# Shaping a nanobody interface against a Hint domain protein

The target is a Hedgehog/Intein (Hint) domain-containing protein from Donghicola.

Target sequence, possibly a single domain of the protein: MNFFYRALISPRLDVFLRHVAEGISVVRYEVDMFPTTQSALIADDMANVSLGITSGTQVLTAMGAIAVEALSEGARIITRDAGMSVLRRIEKFESDCDVVRIRAGSLGHDRPEHDTDLPANQKILIRDWRAQALTGQKQALMRVGRLEDGEFLKSLPVAKRVFYRLRFDTDHIIYADGLELYCPVL

Starting nanobody (VHH) sequence: EVKLVESGGGLVQPGGSLRLSCAASGFTFSGYMMGWYRQTPGKQRDLVADINLGGSADYGDSVKGRFTISRDNTKNTVYLQMNSLKPEDTAVYYCARLRLSRGGLIRYWGQGTQVTVSS

Computed backbone of the complex, before any changes:
């Protein structure tokens, strides 16, 4: 309830995400929320077709880690920001969007738990040395493609792949293969 | 030896467009993030835009929607398309090769090219 009300009454993304994902409260999302004709963060949220979770990725739920394709609407998903939240809708789609493979353990704190494939535009919370190096903050919410280094995080060849987008009543950060993924309300 | 050579700067009227190019040599271009920065007298160099290996880009707030960074790995070149230029965009523009390290973001600078937006 409290998280839902915060999401509804704050037209600025920075307010209700600030204490949930410190990287969003840093410089970039504050400016992207301003009503300009080209707010890249807002535009990314509106064009969420390329955001999602690849098949086989394990999502942390109240019943343990479950492959995203095996989730059902109504499942209680563990979130970083609100404990548990009820999964309202699962959108399955196919896309040839850019995908980055993240080598197991490469993002600190043994994350991800397995080699994990994510769309380049999917935002994750980084809490290793990269956050400080890129933003000056200990944590930052960043698009995966920004982290590509050609060794530990690499683009895959273009191919059509199946993705799943998880919808809740408000924005959340969920756990997928141990990574902290940003799921915007839309 | 690492070289970054900017070109395409010049004098343009407000509302005009310019395209900057940065020709890179002396390193494996496709393996590095590249960026454009700008500097006005008496100030630090500010990020304008950067672009990662796979083409994922980010922009400074004042240029979003007006500027587009791109790269061509076959030509070892990074570009900055600047549209709807304003007098506030007047600066020396620097190409940078970027490497993310534990000590911070390491920048190798080009020599810069002047952009002047004036009536």
């Amino acid at each position: 309830m409290n998280f839902f009300y915060r999401a509804l009454i704050s037209p600025r993304l920075d307010v209700f995400l600030r204490h949930v994902a410190e990287g969003i409260s840093v410089v970039r999302y504050e400016v992207d929320m301003f009503p300009t004709t080209q707010s890249a963060l807002i535009a990314d949220d509106m064009a969420n077709v390329s955001l999602g979770i690849t098949s086989g990725t394990q999502v942390l739920t109240a019943m343990g880690a479950i492959a995203v394709e095996a989730l059902s609407e109504g499942a209680r998903i563990i979130t970083r920001d609100a404990g548990m939240s009820v999964l309202r809708r699962i959108e399955k789609f196919e896309s040839d969007c850019d995908v980055v493979r993240i080598r197991a353990g490469s993002l600190g704190h043994d994350r991800p738990e397995h080699d994990t494939d994510l769309p380049a535009n999917q935002k994750i919370l980084i809490r290793d040395w990269r956050a400080q190096a890129l933003t000056g903050q200990k944590q930052a919410l960043m698009r995966v493609g920004r982290l590509e280094d050609g060794e530990f995080l690499k683009s895959l060849p273009v191919a059509k792949r199946v993705f799943y987008r998880l919808r809740f009543d408000t924005d959340h950060i969920i756990y997928a293969d141990g990574l902290e993924l940003y799921c915007p309300v839309l | 030896e690492v070289k970054l050579v900017e070109s395409g700067g010049g004098l343009v009227q407000p509302g005009g467009s310019l395209r900057l190019s940065c020709a890179a040599s002396g390193f494996t271009f496709s393996g590095y993030m590249m960026g454009w920065y700008r500097q006005t007298p008496g100030k630090q160099r500010d990020l304008v835009a950067d672009i990662n290996l796979g083409g994922s880009a980010d922009y400074g707030d004042s240029v979003k929607g007006r500027f587009t960074i791109s790269r061509d790995n076959t030509k070892n070149t990074v570009y900055l398309q600047m549209n709807s230029l304003k007098p506030e965009d007047t600066a020396v523009y620097y190409c940078a090769r970027l490497r993310l390290s534990r000590g911070g973001l390491i920048r190798y600078w080009g020599q810069g090219t002047q952009v002047t937006v004036s009536s």

All structures and outcomes described here are computed predictions, not laboratory measurements.

## CDR2 and the target segment from Arg143 to Asp149

The first candidate carries Leu53Tyr in the binder's CDR2 loop (numbered sequentially along the chain), and its predicted binding is weaker than that of the starting design, our reference. Leu53 rests against target Glu148 and Asp149, both in a loop. With tyrosine, the complex cannot be modelled reliably, so the new contacts are unknown. A long, rigid aromatic side chain may fit poorly where the more compact leucine lies. Leu53 stays.

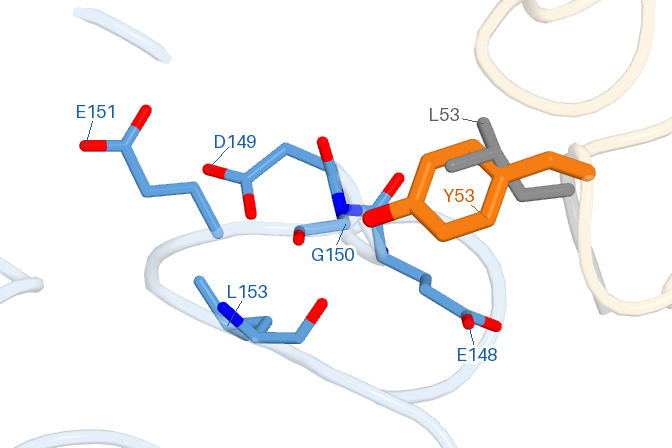
Leu53Tyr, laid onto the reference pose near target Glu148, Asp149 and Gly150, with the old side chain in gray, the new one in orange and target residues in blue. Each close-up shows one of several predicted models, with close polar atoms joined by dashes; the text counts only contacts that most of the models share.

Gly54Ala together with Asp58Glu ranks lower than the reference. Both positions belong to CDR2: the backbone of Gly54 hydrogen-bonds to target Glu148, while Asp58 lies against target Arg146 and forms a salt bridge with it. The candidate has no dependable placement on the target. An added methyl group could crowd the backbone contact, or a longer acid could change the charge pairing, but this comparison cannot separate the two. Neither mutation is carried forward from this candidate.

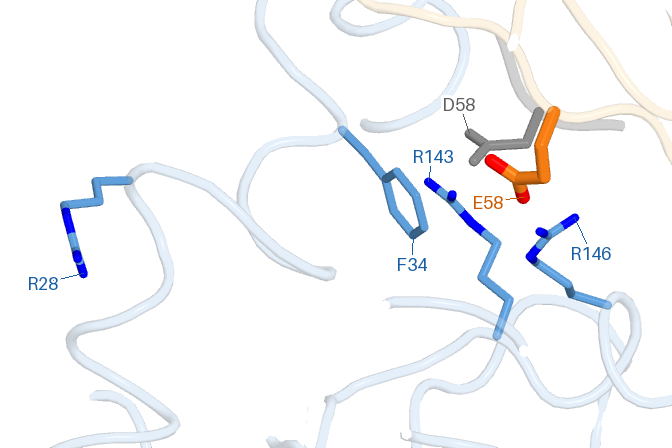
Asp58Glu, shown with target Arg28, Phe34, Arg143 and Arg146.

Pairing Leu53Asn with Ser101Tyr is predicted to be deleterious. The first mutation puts a polar amide where leucine offers a nonpolar surface to target Glu148 and Asp149. The second enlarges a CDR3 serine that only grazes target Trp129 and Ala133. The modelled complex is too uncertain to show whether lost packing or added bulk matters more, and the starting design remains the reference.

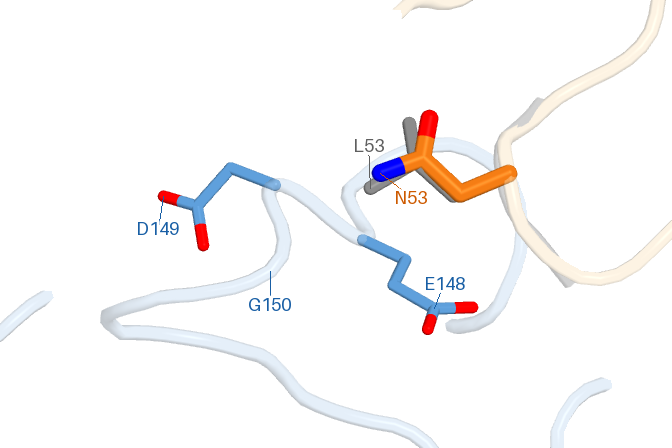
Leu53Asn, overlaid on the reference pose beside target Glu148, Asp149 and Gly150.

With Ala57Thr and Asp58Glu, predicted binding is stronger. The binder shifts on the target, and the backbone hydrogen bond from Ala57 to target Arg143 disappears, leaving Thr57 without a consistent partner. Glu58 still lies against target Arg146, as the aspartate does, but its salt bridge now goes to target Arg143.

Glutamate is one methylene longer than aspartate, which plausibly helps it reach one arginine while resting on the other. Neither mutation is tested alone, however, so the gain belongs to the pair. Since Asp58Glu is acceptable here, Gly54Ala becomes the likelier cause of the earlier loss. This candidate is the new reference.

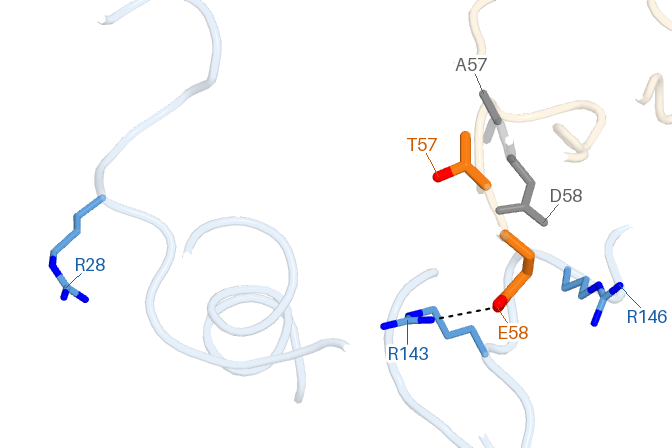
Ala57Thr and Asp58Glu, with target Arg28, Arg143 and Arg146.

## CDR2 positions 52 and 54 and the backbone contacts

Asn52His, made on this reference, ranks far lower. Binder Asn52 hydrogen-bonds to the backbone of target Gly145, Arg146 and Glu148, where a helix gives way to a loop, and also presses against that arginine. Histidine can form hydrogen bonds too, yet no trustworthy binding geometry emerges for it. Backbone groups have little freedom to move aside, so a reasonable inference is that the ring is too bulky for this spot. The reference keeps Asn52.

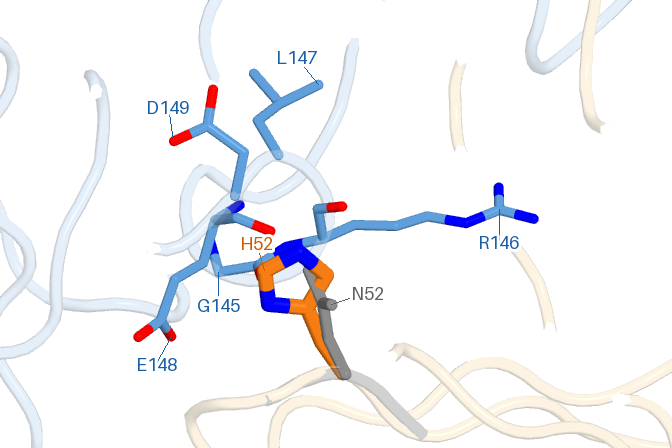
Asn52His, superimposed on the reference pose along target Gly145 to Asp149.

The next candidate combines Asn52Arg with Ser101Ile, and predicted binding is much weaker. Arginine replaces the short amide that reaches the target backbone, and it brings a positive charge close to target Arg146. Isoleucine replaces a serine at the margin of target Trp129 and Ala133. Neither new side chain can be located with confidence. Crowding at binder position 52 would agree with the histidine result, although Ser101Ile may contribute. Both mutations are dropped.

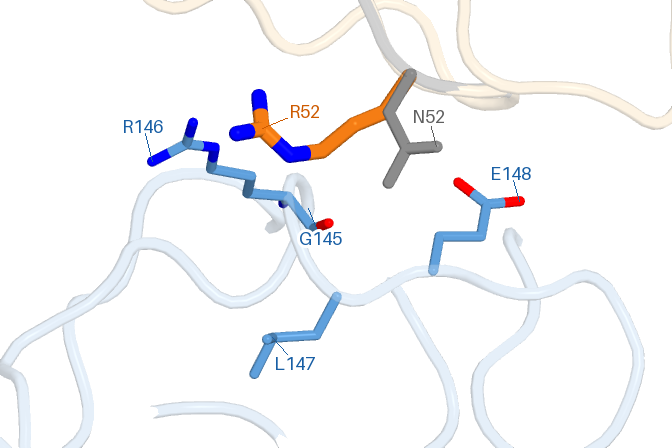
Asn52Arg, placed on the reference pose with target Gly145, Arg146, Leu147 and Glu148.

On its own, Gly54Leu is predicted to be strongly deleterious. Gly54 meets target Glu148 through a backbone hydrogen bond, and the leucine candidate finds no convincing position on the target. Glycine allows both a very close approach and backbone angles that other residues disfavor. Either property could explain this loss, and either would also fit the lower rank of the candidate containing Gly54Ala. Glycine is retained.

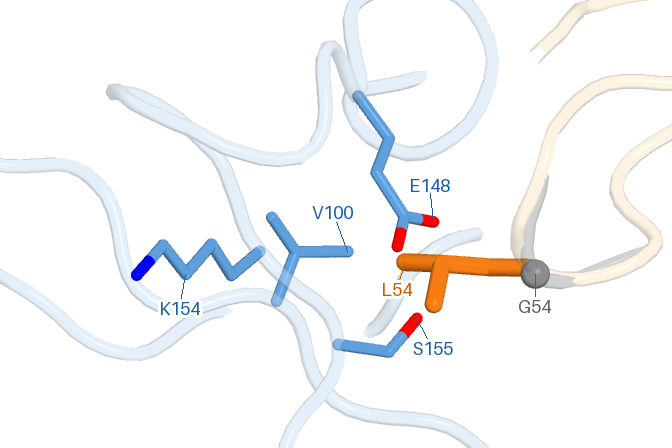
Gly54Leu, laid onto the reference pose among target Val100, Glu148, Lys154 and Ser155.

## CDR3 at target Trp129 to Leu134, alongside CDR2

Arg102Tyr plus Gly104Met, both in CDR3, ranks far below the reference. Arg102 lies against target Trp129, and Gly104 just brushes target Ala133, both of these target residues being helical. Aromatic and nonpolar side chains might seem suited to such a surface, but the prediction gives no reliable arrangement for them. Losing the arginine contact or the glycine's flexibility could be responsible. The reference is unchanged.

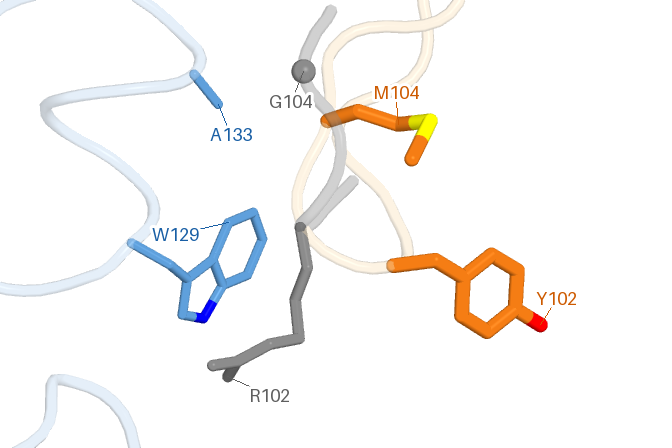
Arg102Tyr and Gly104Met, overlaid on the reference pose near target Trp129 and Ala133.

In CDR2, Leu53Thr with Gly54Phe makes predicted binding much weaker. Threonine shortens the side chain that covers target Glu148 and Asp149, while phenylalanine adds a large ring where the binder backbone bonds to target Glu148. How this candidate would sit is unresolved. Given the result for Gly54Leu, bulk at position 54 may be enough to explain the loss, so little can be concluded about threonine. Neither is kept.

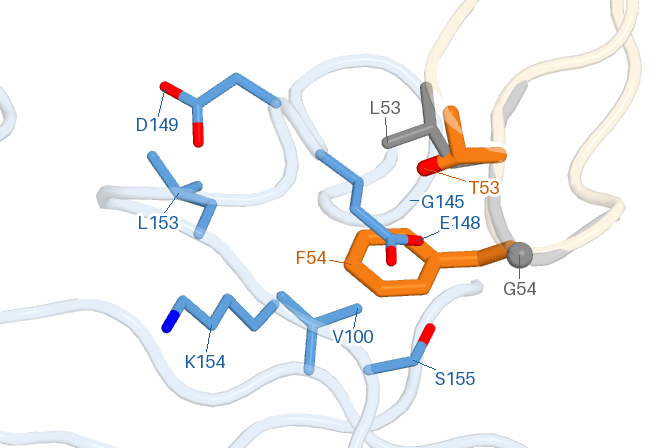
Leu53Thr and Gly54Phe, superimposed on the reference pose with target residues including Glu148, Asp149, Lys154 and Ser155.

The CDR3 mutation Leu105Ile also ranks far lower. In the reference, Leu105 makes only glancing contact with target Ala133 and Leu134, and the isoleucine candidate yields no credible complex. Such light contacts do not explain so large an effect. Isoleucine branches closer to the backbone and might alter the loop's shape, but that is conjecture. Leu105 remains.

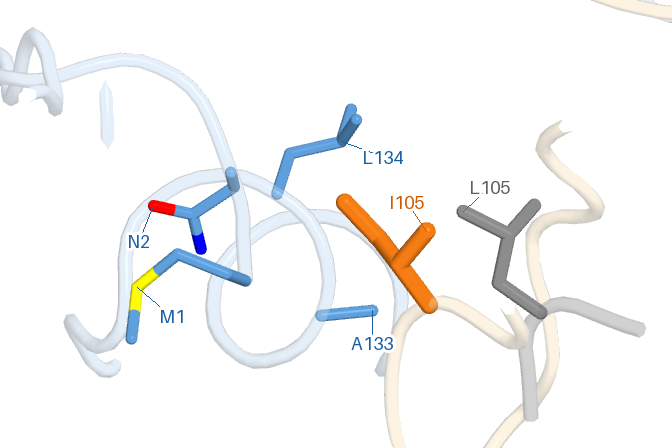
Leu105Ile, with target Met1, Asn2, Ala133 and Leu134.

Asp50Arg and Leu53Met together are predicted to be strongly deleterious. Binder Asp50, in CDR2, forms a salt bridge with target Arg146, so reversing its charge would set two positive groups side by side. Methionine is a milder replacement for the leucine beside target Glu148 and Asp149. Repulsion is the more natural explanation, though it stays an inference because the mutations come together and their contacts cannot be assigned. Both are set aside.

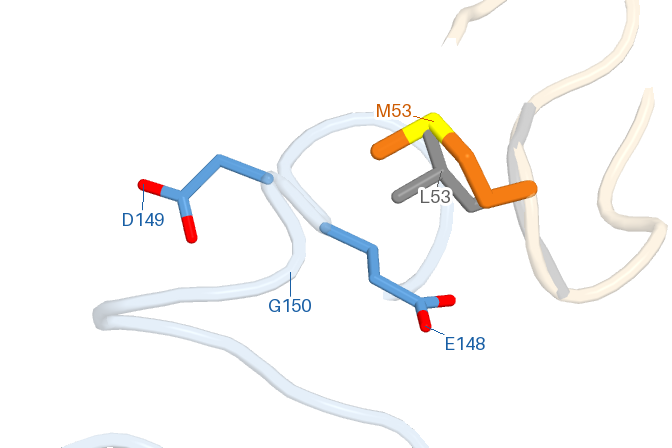
Leu53Met, placed on the reference pose next to target Glu148, Asp149 and Gly150.

Arg102Phe alone gives weaker predicted binding. Phenylalanine lies against target Trp129 as arginine does, but the binder moves, and its Leu100 loses contact with target Ala133. Arginine may suit the tryptophan better, since a flexible, positively charged side chain can interact favorably with an aromatic face. The contacts do not establish that mechanism, but they do show that keeping the same partner need not preserve a design's rank. Arg102 stays.

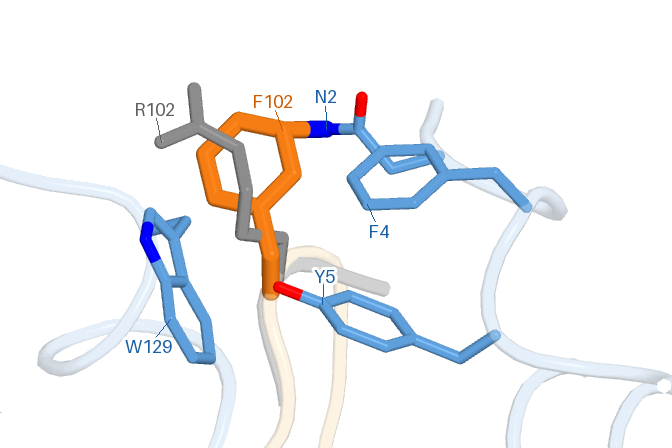
Arg102Phe, with the reference binder laid onto the new pose near target Asn2, Phe4, Tyr5 and Trp129.

## Around target Gly145 and Arg146, and the CDR3 edge

With Ser56Thr, predicted binding is much stronger. In the reference, this CDR2 serine rests only against target Gly145. Threonine keeps that contact and extends it to target Arg143 and Arg146. The binder also shifts, bringing its Met33 against target Arg146 and drawing its Leu100 away from target Ala133.

Threonine retains the hydroxyl and adds a methyl group, which probably fills space beside the target glycine and the nonpolar stems of the arginines. Charged residues offer packing surfaces as well as charges. Notice also that the Leu100 contact with target Ala133 is lost both here and with Arg102Phe, so its loss alone does not decide the outcome. Thr56 joins the reference.

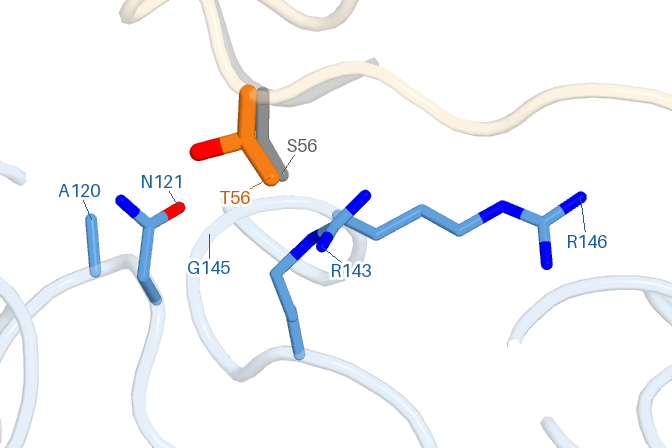
Ser56Thr, with target Ala120, Asn121, Arg143, Gly145 and Arg146.

Adding Asn52Ser and Gly104Lys is predicted to be beneficial. Ser52 keeps the hydrogen bond to the backbone of target Gly145 but gives up asparagine's contacts with target Arg146 and Glu148. Lys104 skims target Trp129 and Ala133, where glycine skims only the alanine. As the binder resettles, its Leu100 gains target Leu147 and leaves target Arg130. Binder Met33 no longer rests on target Arg146, nor binder Arg102 on target Trp129.

A design can therefore rank higher while losing hydrogen bonds. A smaller residue at position 52 may permit a better overall fit, consistent with the losses seen for histidine and arginine, but the lysine could also be responsible. Both mutations enter the reference.

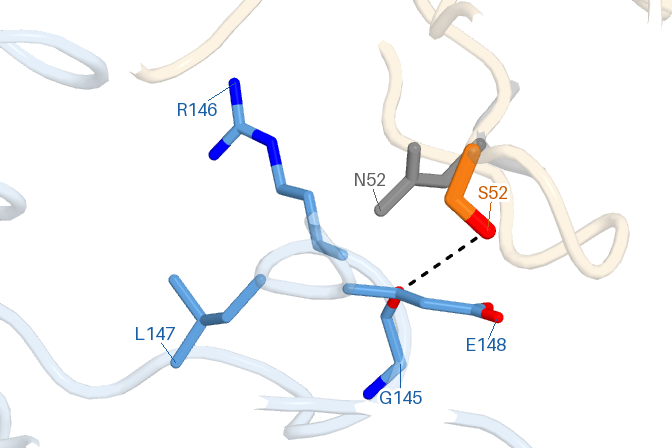
Asn52Ser, with target Gly145, Arg146, Leu147 and Glu148.

A candidate with Asp50Gly and Gly103Ile ranks far below this reference. Glycine removes the acid that pairs with target Arg146, while isoleucine adds bulk at a CDR3 position only marginally in contact with target Trp129. The predicted complex is too doubtful to supply new contacts. Both candidates that replace Asp50 fare very poorly, which suggests that its salt bridge matters, although each carries a second mutation. The reference stands.

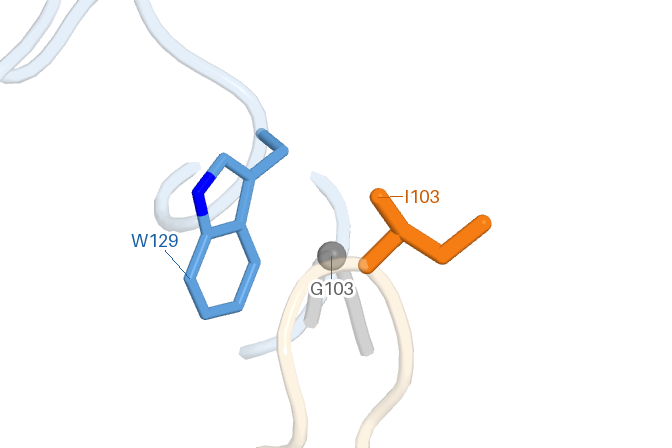
Gly103Ile, overlaid on the reference pose beside target Trp129.

## The interface as a whole

The best design overall carries Asn52Ser, Ser56Thr, Ala57Thr, Asp58Glu and Gly104Lys. It ranks far higher than the starting design, and its interface is predicted with confidence.

Final sequence: EVKLVESGGGLVQPGGSLRLSCAASGFTFSGYMMGWYRQTPGKQRDLVADISLGGTTEYGDSVKGRFTISRDNTKNTVYLQMNSLKPEDTAVYYCARLRLSRGKLIRYWGQGTQVTVSS

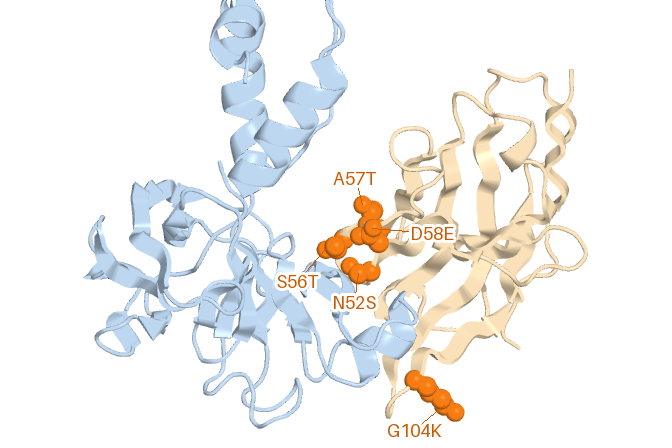
The whole final complex, with the target in pale blue, the binder in pale orange and the side chains that differ from the start as orange spheres.

The predictions favor a compact, acidic CDR2 fitted around target Arg146. In the final model, binder Asp50 supplies the salt bridge and Glu58 lies against the same arginine, no longer showing its earlier bridge to target Arg143. Threonine at binder position 56, spanning target Arg143, Gly145 and Arg146, gives the only gain traceable to a single mutation. Position 52 appears to suit a small hydrogen-bonding side chain directed at the backbone of target Gly145. Beside target Glu148, the favored binder residues are leucine at 53 for packing and glycine at 54 for a close backbone hydrogen bond.

In CDR3, the predictions favor nonpolar contact through leucines, with Leu100 against target Trp129, Leu134 and Leu147, and Leu105 against target Ala133 and Leu134. Single mutations argue against bulky side chains at binder positions 52 and 54, tyrosine at 53, phenylalanine at 102 and isoleucine at 105. Paired mutations suggest, less firmly, that removing or reversing the negative charge at binder position 50 also weakens predicted binding.